The target is an SRPBCC family protein from Actinomycetes, and the sequence shown may be just one domain of it. The binding site is a largely nonpolar surface, rich in methionine and edged with basic residues, where strands and loops meet a helical stretch.

Target sequence: MRTVETSATLHAQPDEIWKVIGNPLRWGEWLVIHKSWKTDVPEALETGVTATAAATVMNMPITIDWTFDEVDRFRSIALSGTTRAAVTLALDIRLRAQGATTGVDVVARINGGMIDGPMGGVFAKSIVGALDKSLAKMGALSA

The starting design is a minibinder of 80 residues: DEEDLEGFSKEELKELFLFFVERLLPYLSEKEIEKGLKAQTKNVVPDPEKAKKIFRELREFQRKNPKGFYEKVREVLEKQ

Structure prediction before any mutation:
């Protein structure tokens, strides 16, 4: 298992950011790995929602079956995903109000497959890069 | 929408390609297979015209001989 973390300071309030990240229909605008939803998704995320996504990681098409384990409006999203290649994911996104700005922390946990082998560091580096880009896009959309 | 994989060595890109073929390919649609094989071939073969030729050879082989495809990819990658 590998854990990767990244963060950014966004010039937006948590409710403005949530208009982007709390609406699954907008995930293709900011989340670099996300391409489309294969199942219907609500316009507002809620705890217990499940959905199947078409994603791409390191130029590999991957199907992810997501469960939204906890959705705390304006504060956090925790989701876990399984793939058909014996790789599991957990993603935790947290918003910290800082007055005029919001700190956004992302923690990703990846388990199984080649992530646990000698290439694990390479996979982790790619995921951190994708999450960094995703936070930049999130900031641009929220401003 | 292709990622830039500059941080990866050629051997790492070959291992990634083999992972894709072994672990992901069986669960992909024909369209996803084509996109993924094209992208993985471009990762290891820098010459665009050579990459295109290798991709088409691999795609045709995969359709005709799915059982032997992993070994075929390994053989092709050893030459790169």
């Amino acid at each position: 298992m590998r854990t990767v973390e990244t963060s950014a300071t966004l010039h937006a309030q948590p409710d403005e950011i949530w208009k982007v990240i709390g609406n699954p229909l907008r995930w293709g605008e900011w989340l670099v790995i996300h391409k489309s939803w294969k199942t219907d998704v609500p316009e507002a995320l809620e705890t217990g929602v499940t959905a199947t996504a078409a994603a791409t990681v390191m130029n590999m098409p991957i199907t992810i079956d997501w469960t939204f384990d906890e959705v705390d409006r304006f504060r956090s999203i925790a989701l876990s995903g399984t793939t058909r290649a014996a790789v599991t994911l957990a993603l935790d996104i947290r918003l910290r109000a800082q007055g005029a700005t919001t700190g956004v922390d992302v923690v990703a946990r990846i388990n199984g497959g080649m992530i646990d082998g000698p290439m694990g560091g390479v996979f982790a580096k790619s995921i951190v890069g994708a999450l960094d880009k995703s936070l930049a896009k999130m900031g641009a959309l929220s401003a | 929408d292709e990622e830039d994989l500059e941080g990866f060595s050629k051997e790492e890109l070959k291992e990634l390609f083999l992972f894709f073929v072994e672990r992901l390919l069986p669960y992909l649609s024909e369209k996803e297979i084509e996109k993924g094989l094209k992208a993985q071939t471009k990762n290891v073969v820098p010459d665009p015209e050579k990459a295109k030729k290798i991709f088409r050879e691999l795609r045709e082989f995969q359709r005709k001989n799915p059982k032997g495809f992993y070994e075929k990819v390994r053989e092709v990658l050893e030459k790169q």

All structures and outcomes here come from a computer model, and real binding may differ.

The binder's opening loop and first two helices face the target's segment from Met58 to Pro61 and, beside it, Met119, Val122 and Ser126. Each mutant carries one substitution and is compared with the incumbent, the best design up to that point.

What does D1P do at the very start of the binder? The mutant ranks about level with the incumbent, which stays. Asp1 forms a salt bridge with the target's Lys35, whereas uncharged proline only brushes that lysine. An ion pair on a chain end is probably too exposed and mobile to be worth much.

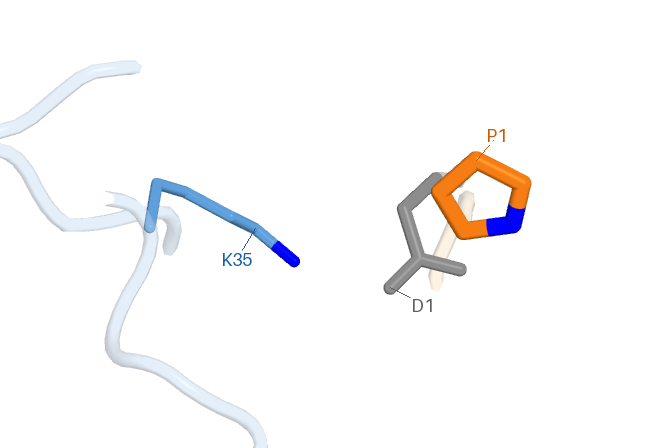
D1P beside Lys35, with the old side chain in gray, the new one in orange and target residues in blue. These views use one predicted model apiece and draw its polar contacts as dashes; only those that persist from model to model count as bonds in the text.

How does the binder respond to Y27G, in its first helix? Predicted affinity hardly moves, and tyrosine is kept. The ring of Tyr27 lies against the target's Arg84, while glycine makes only glancing contact with Lys38, Thr63 and Arg84. Since a whole aromatic side chain can go, this contact appears to contribute little.

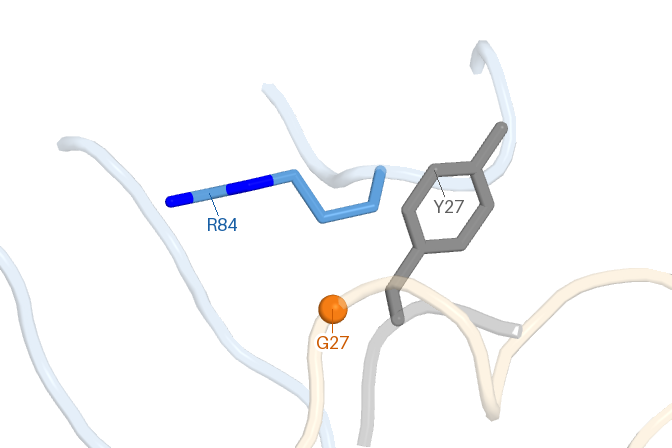
Y27G with the target's Arg84.

What comes of L16W, also in the first helix? The ranking is essentially unchanged, so the incumbent stands. Leu16 rests against the target's Met58 and Met60, and tryptophan extends that reach to Val57, Met119, Val122 and Phe123. Elsewhere, the binder's Glu12 pairs with Lys125, Arg23 meets Met114, and Asn43 hydrogen-bonds to the Met58 backbone. The contacts do not explain why this broader interface brings no gain.

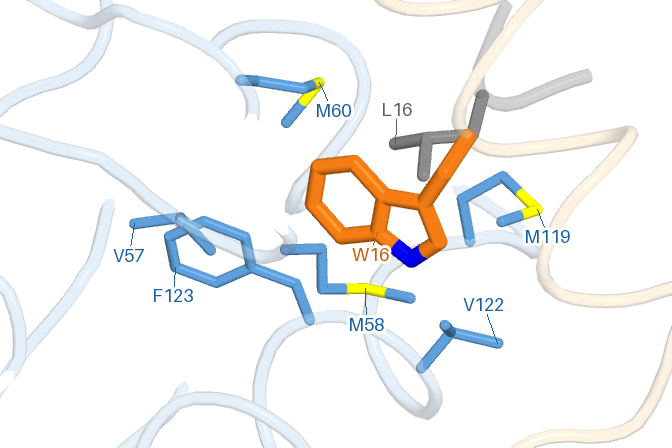
L16W among the target's Val57, Met58, Met60, Met119, Val122 and Phe123.

Does R23K, an exchange of one basic residue for another, make a difference? Predicted affinity stays about the same, and the substitution is not adopted. Arginine and lysine both merely graze the target's Arg84 and Ala85, so the charge is preserved and there is little contact to disturb.

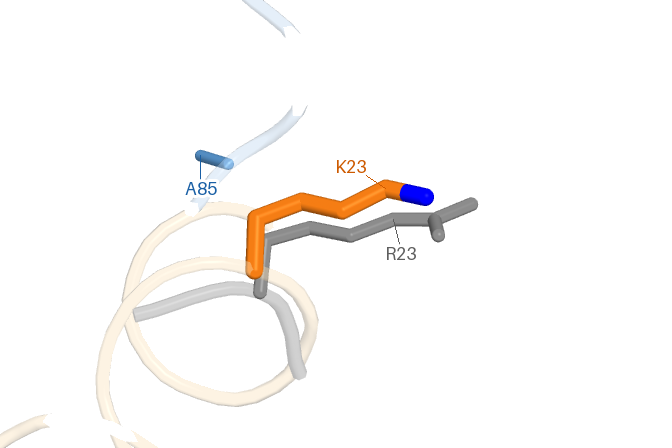
R23K near the target's Ala85.

What happens with F8Y, in the binder's opening loop? Predicted affinity rises sharply, and this mutant becomes the incumbent. Phe8 sits against the target's Met58, Val122 and Ser126. Tyrosine keeps those contacts, adds Lys125 and forms a hydrogen bond to the backbone of Ser126. The likely advantage is that the ring still covers nonpolar surface while the new hydroxyl finds a polar partner, which may help hold the loop in place. Tyr8 is carried forward.

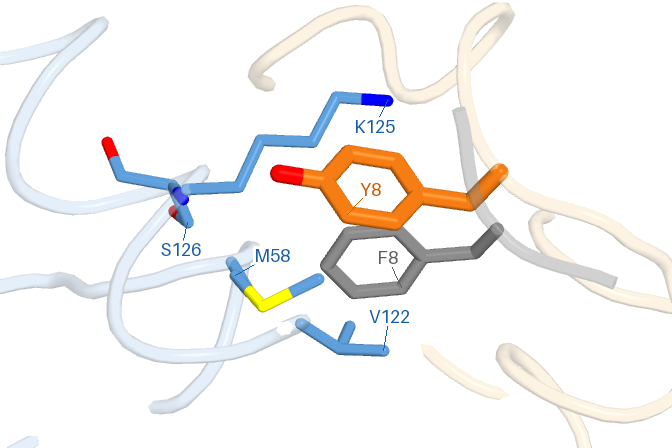
F8Y with the target's Met58, Val122, Lys125 and Ser126.

How does L28Y fare, in the loop between the binder's first two helices? It ranks lower and is dropped. Leu28 leans on the target's Pro61. Tyrosine does too, while also bonding to the Pro61 backbone and touching Arg84. Its neighbors rearrange: the binder's Tyr27 gives up a hydrogen bond to the Arg84 backbone, bonds to that residue through its own backbone instead and meets Ala85. The binder's Glu32 gains a salt bridge with Arg84, and Phe19 loses Met60. The larger ring may disturb the surrounding fit by more than its new bond repays.

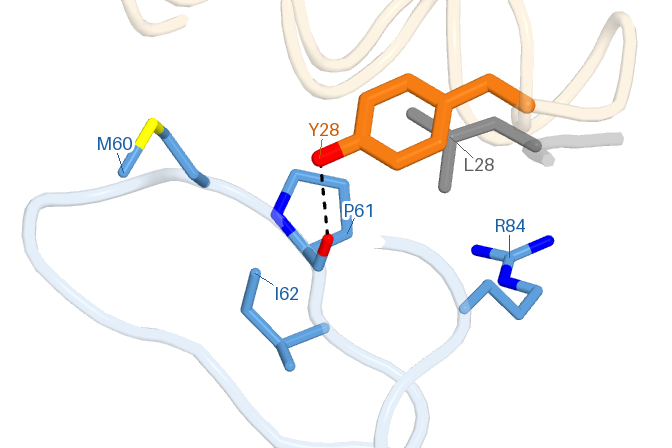
L28Y with the target's Met60, Pro61, Ile62 and Arg84.

What is the effect of E2S, near the binder's N-terminus? Predicted affinity falls, so Glu2 remains. Both glutamate and serine touch the target's Asn59 only lightly, and the contacts offer no explanation for the decline.

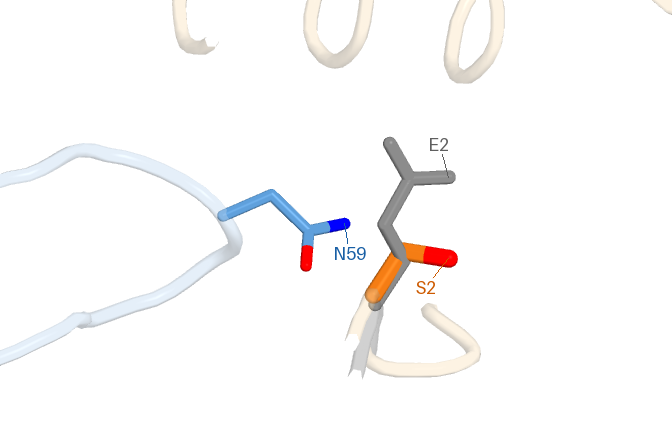
E2S beside the target's Asn59.

Where does L28W place against the incumbent? It ranks lower, and leucine is retained. Tryptophan preserves leucine's contact with the target's Pro61 and adds a hydrogen bond to that residue's backbone. The binder's Glu32 gains a bond to Thr63, while Tyr27 loses its bond to the Arg84 backbone. Two aromatics have now added a hydrogen bond here and still fared worse, suggesting that this position suits a more compact side chain.

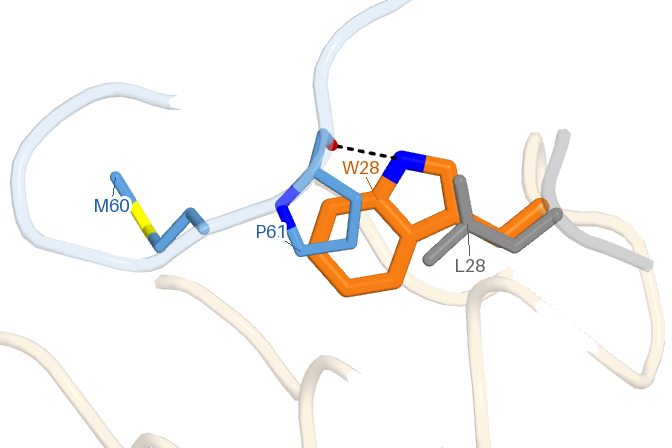
L28W with the target's Met60 and Pro61.

What follows from Q40S, in the binder's second helix? Predicted affinity falls, and the incumbent holds. Gln40 hydrogen-bonds to the backbone of the target's Met58, whereas the shorter serine makes no lasting contact. The binder's Glu3 picks up a bond to Ser126 and Phe20 meets Pro61, but Tyr27 loses its Arg84 backbone bond and Glu32 slips off Pro61. Serine is polar, yet probably lacks the reach to do glutamine's job.

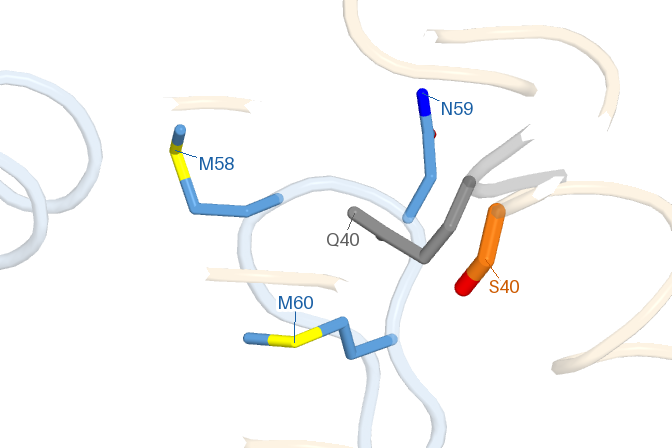
Q40S with the target's Met58, Asn59 and Met60.

How does the design take F20L, in its first helix? The mutant ranks far lower and is discarded. Phe20 lies against the target's Met60, the kind of pairing in which a flat ring accommodates a flexible, sulfur-containing chain well. With leucine, the model cannot place the binder reliably, so there are no new contacts to interpret. The ring may be needed for that pairing, for the binder's own fold, or for both.

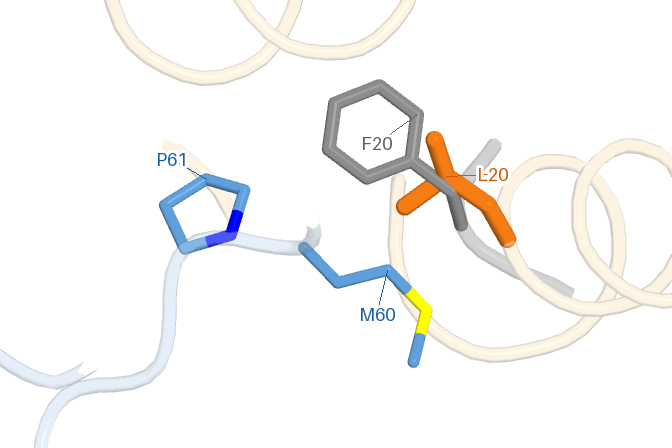
F20L with the target's Met60 and Pro61.

What does R23S change? The ranking barely shifts, and arginine stays. Like Arg23, serine only skims the target's Ala85, so neither length nor charge seems important here. The binder's Tyr27 loses its bond to the Arg84 backbone in this mutant too, which suggests that this loss alone does not account for the declines in other mutants.

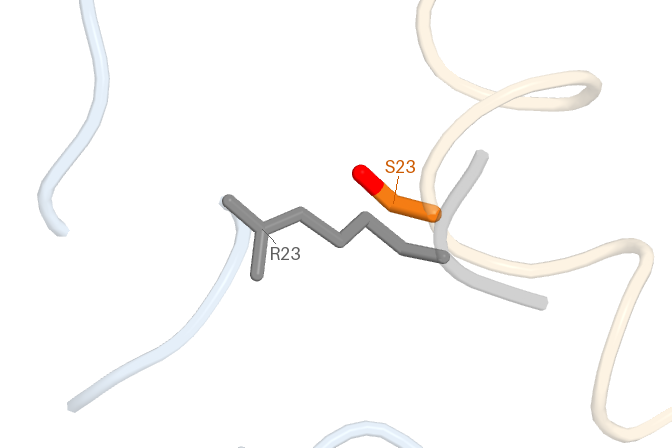
R23S, with no target residue near enough to be drawn.

What about E32T, in the second helix? Predicted affinity falls, leaving Glu32 in place. Glutamate both touches the target's Pro61 and forms a salt bridge with Lys38. Threonine keeps only the proline contact, while the binder's Phe20 gains Pro61 and Tyr27 loses its Arg84 backbone bond. The missing ion pair is a plausible cause, although threonine is also less comfortable in a helix. Compared with Asp1, this acid seems to occupy a more useful spot.

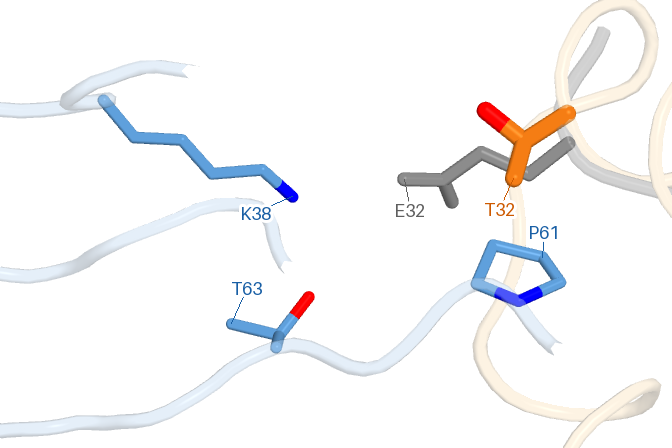
E32T with the target's Lys38, Pro61 and Thr63.

How does G36D, one helical turn farther along, compare? It ranks much lower and is not kept. Gly36 makes slight contact with the target's Asn59 and Pro61, and with aspartate no dependable arrangement of the complex emerges. Glycine probably lets this helix approach the target closely, leaving little room for a charged side chain. A residue with hardly any contact can still be hard to replace.

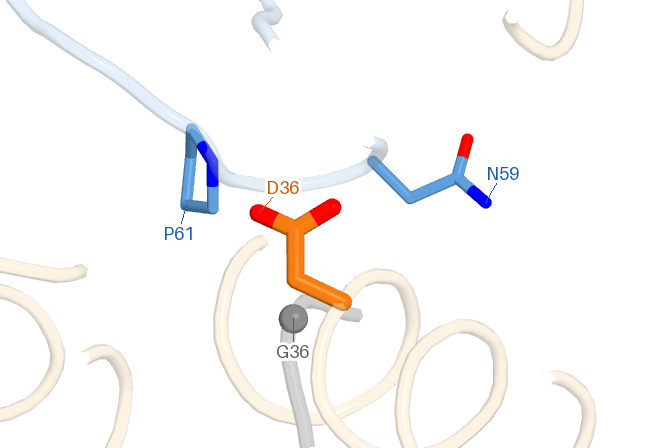
G36D beside the target's Asn59 and Pro61.

What results from A39G, on the same face of that helix? Predicted affinity falls steeply, so alanine stays. Ala39 only grazes the target's Asn59, yet the glycine mutant leaves the model unsure how the binder sits. That light contact hardly explains so large an effect. Alanine favors helices and glycine loosens them, so the cost may lie in the binder's own structure.

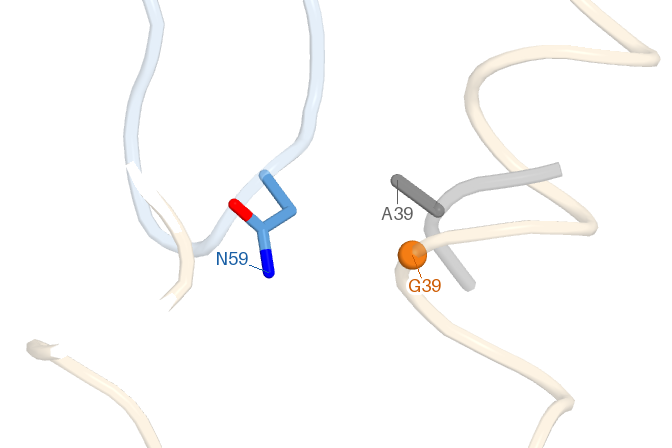
A39G beside the target's Asn59.

What does L16V do in the first helix? This mutant ranks higher and takes over as the incumbent, carrying Val16 forward alongside Tyr8. Valine keeps leucine's contacts with the target's Met58 and Met60 and adds Phe123. A shorter nonpolar side chain may let the surfaces settle together more snugly. Tryptophan also reached Phe123, without benefit, though it was tried before Tyr8 was present. The gain therefore seems to reflect overall fit more than that contact alone.

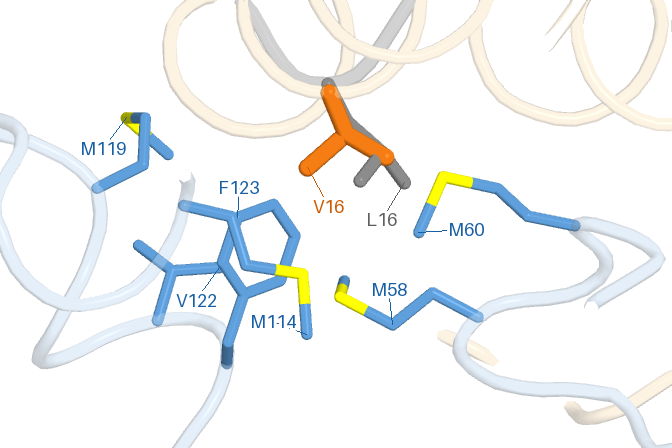
L16V among the target's Met58, Met60, Met114, Met119, Val122 and Phe123.

Does P48E, in the binder's third helix, alter anything? Predicted affinity is about unchanged, and proline remains. Neither residue stays in contact with the target, so the added negative charge has no evident partner there.

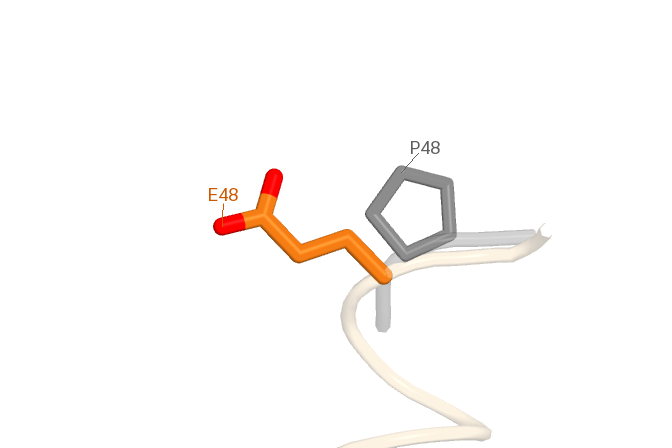
P48E, with no target residue within drawing range.

What happens when Q80L changes the binder's C-terminal residue? The mutant ranks about even with the incumbent and is not adopted. Glutamine and leucine alike make no persistent contact with the target, so the extra nonpolar surface appears to go unused.

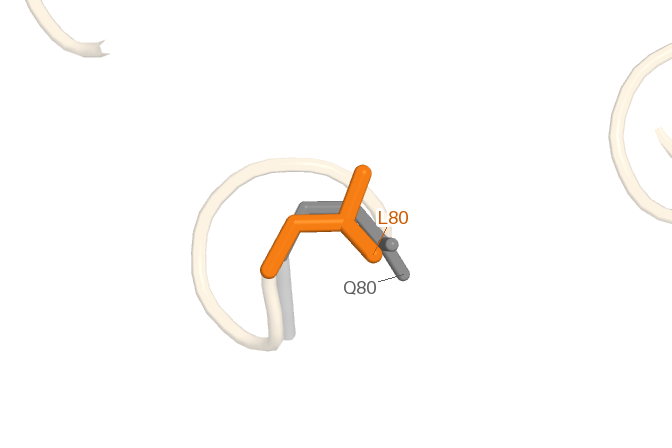
Q80L, with no target residue close enough to show.

How does Q40M fare in the second helix? It ranks lower, and Gln40 is kept. Methionine gives up glutamine's hydrogen bond to the target's Met58 backbone and instead lies against Asn59 and Met60. The binder's Asn43 now bonds to the Met58 backbone and Phe20 meets Pro61, but these additions do not make up the difference. Serine is polar but short, and methionine is long but nonpolar, so this position appears to need glutamine's combination of reach and hydrogen bonding.

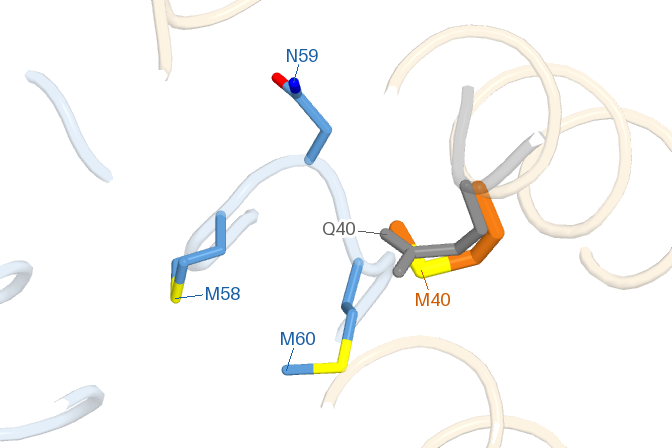
Q40M with the target's Met58, Asn59 and Met60.

The best design overall carries F8Y and L16V. It ranks far above the starting design, and its interface is predicted with confidence.

Final sequence: DEEDLEGYSKEELKEVFLFFVERLLPYLSEKEIEKGLKAQTKNVVPDPEKAKKIFRELREFQRKNPKGFYEKVREVLEKQ

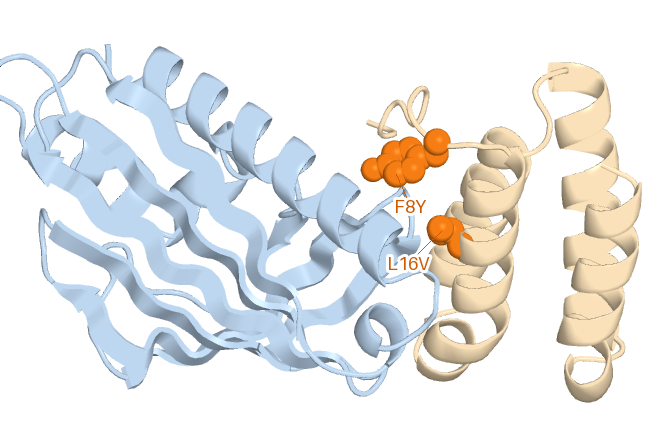
The whole final complex, with the target in pale blue, the binder in pale orange and the side chains that differ from the start as orange spheres.

For this target, the predictions favor nonpolar cover over Met58, Met60, Val122 and Phe123, combined with well-placed hydrogen bonds to the target's backbone. On the binder, position 8 does best with tyrosine, whose ring covers Met58 and Val122 while it bonds to Ser126. Position 16 does best with compact valine, and position 20 favors an aromatic ring against Met60, which the binder's Phe19 and Leu24 also touch. Position 28 prefers leucine to a large aromatic.

Along the binder's second helix, the predictions favor glutamate at 32 to pair with the target's Lys38, glycine at 36, alanine at 39, and glutamine at 40 to reach the Met58 backbone. Glu2 is also worth keeping, though the reason is unclear. Positions 1, 23, 27, 48 and 80 tolerate the substitutions tried. The changes to avoid, in the model, are above all removing the ring at 20, putting aspartate at 36 and placing glycine at 39, and more generally adding bulk simply to make more contact.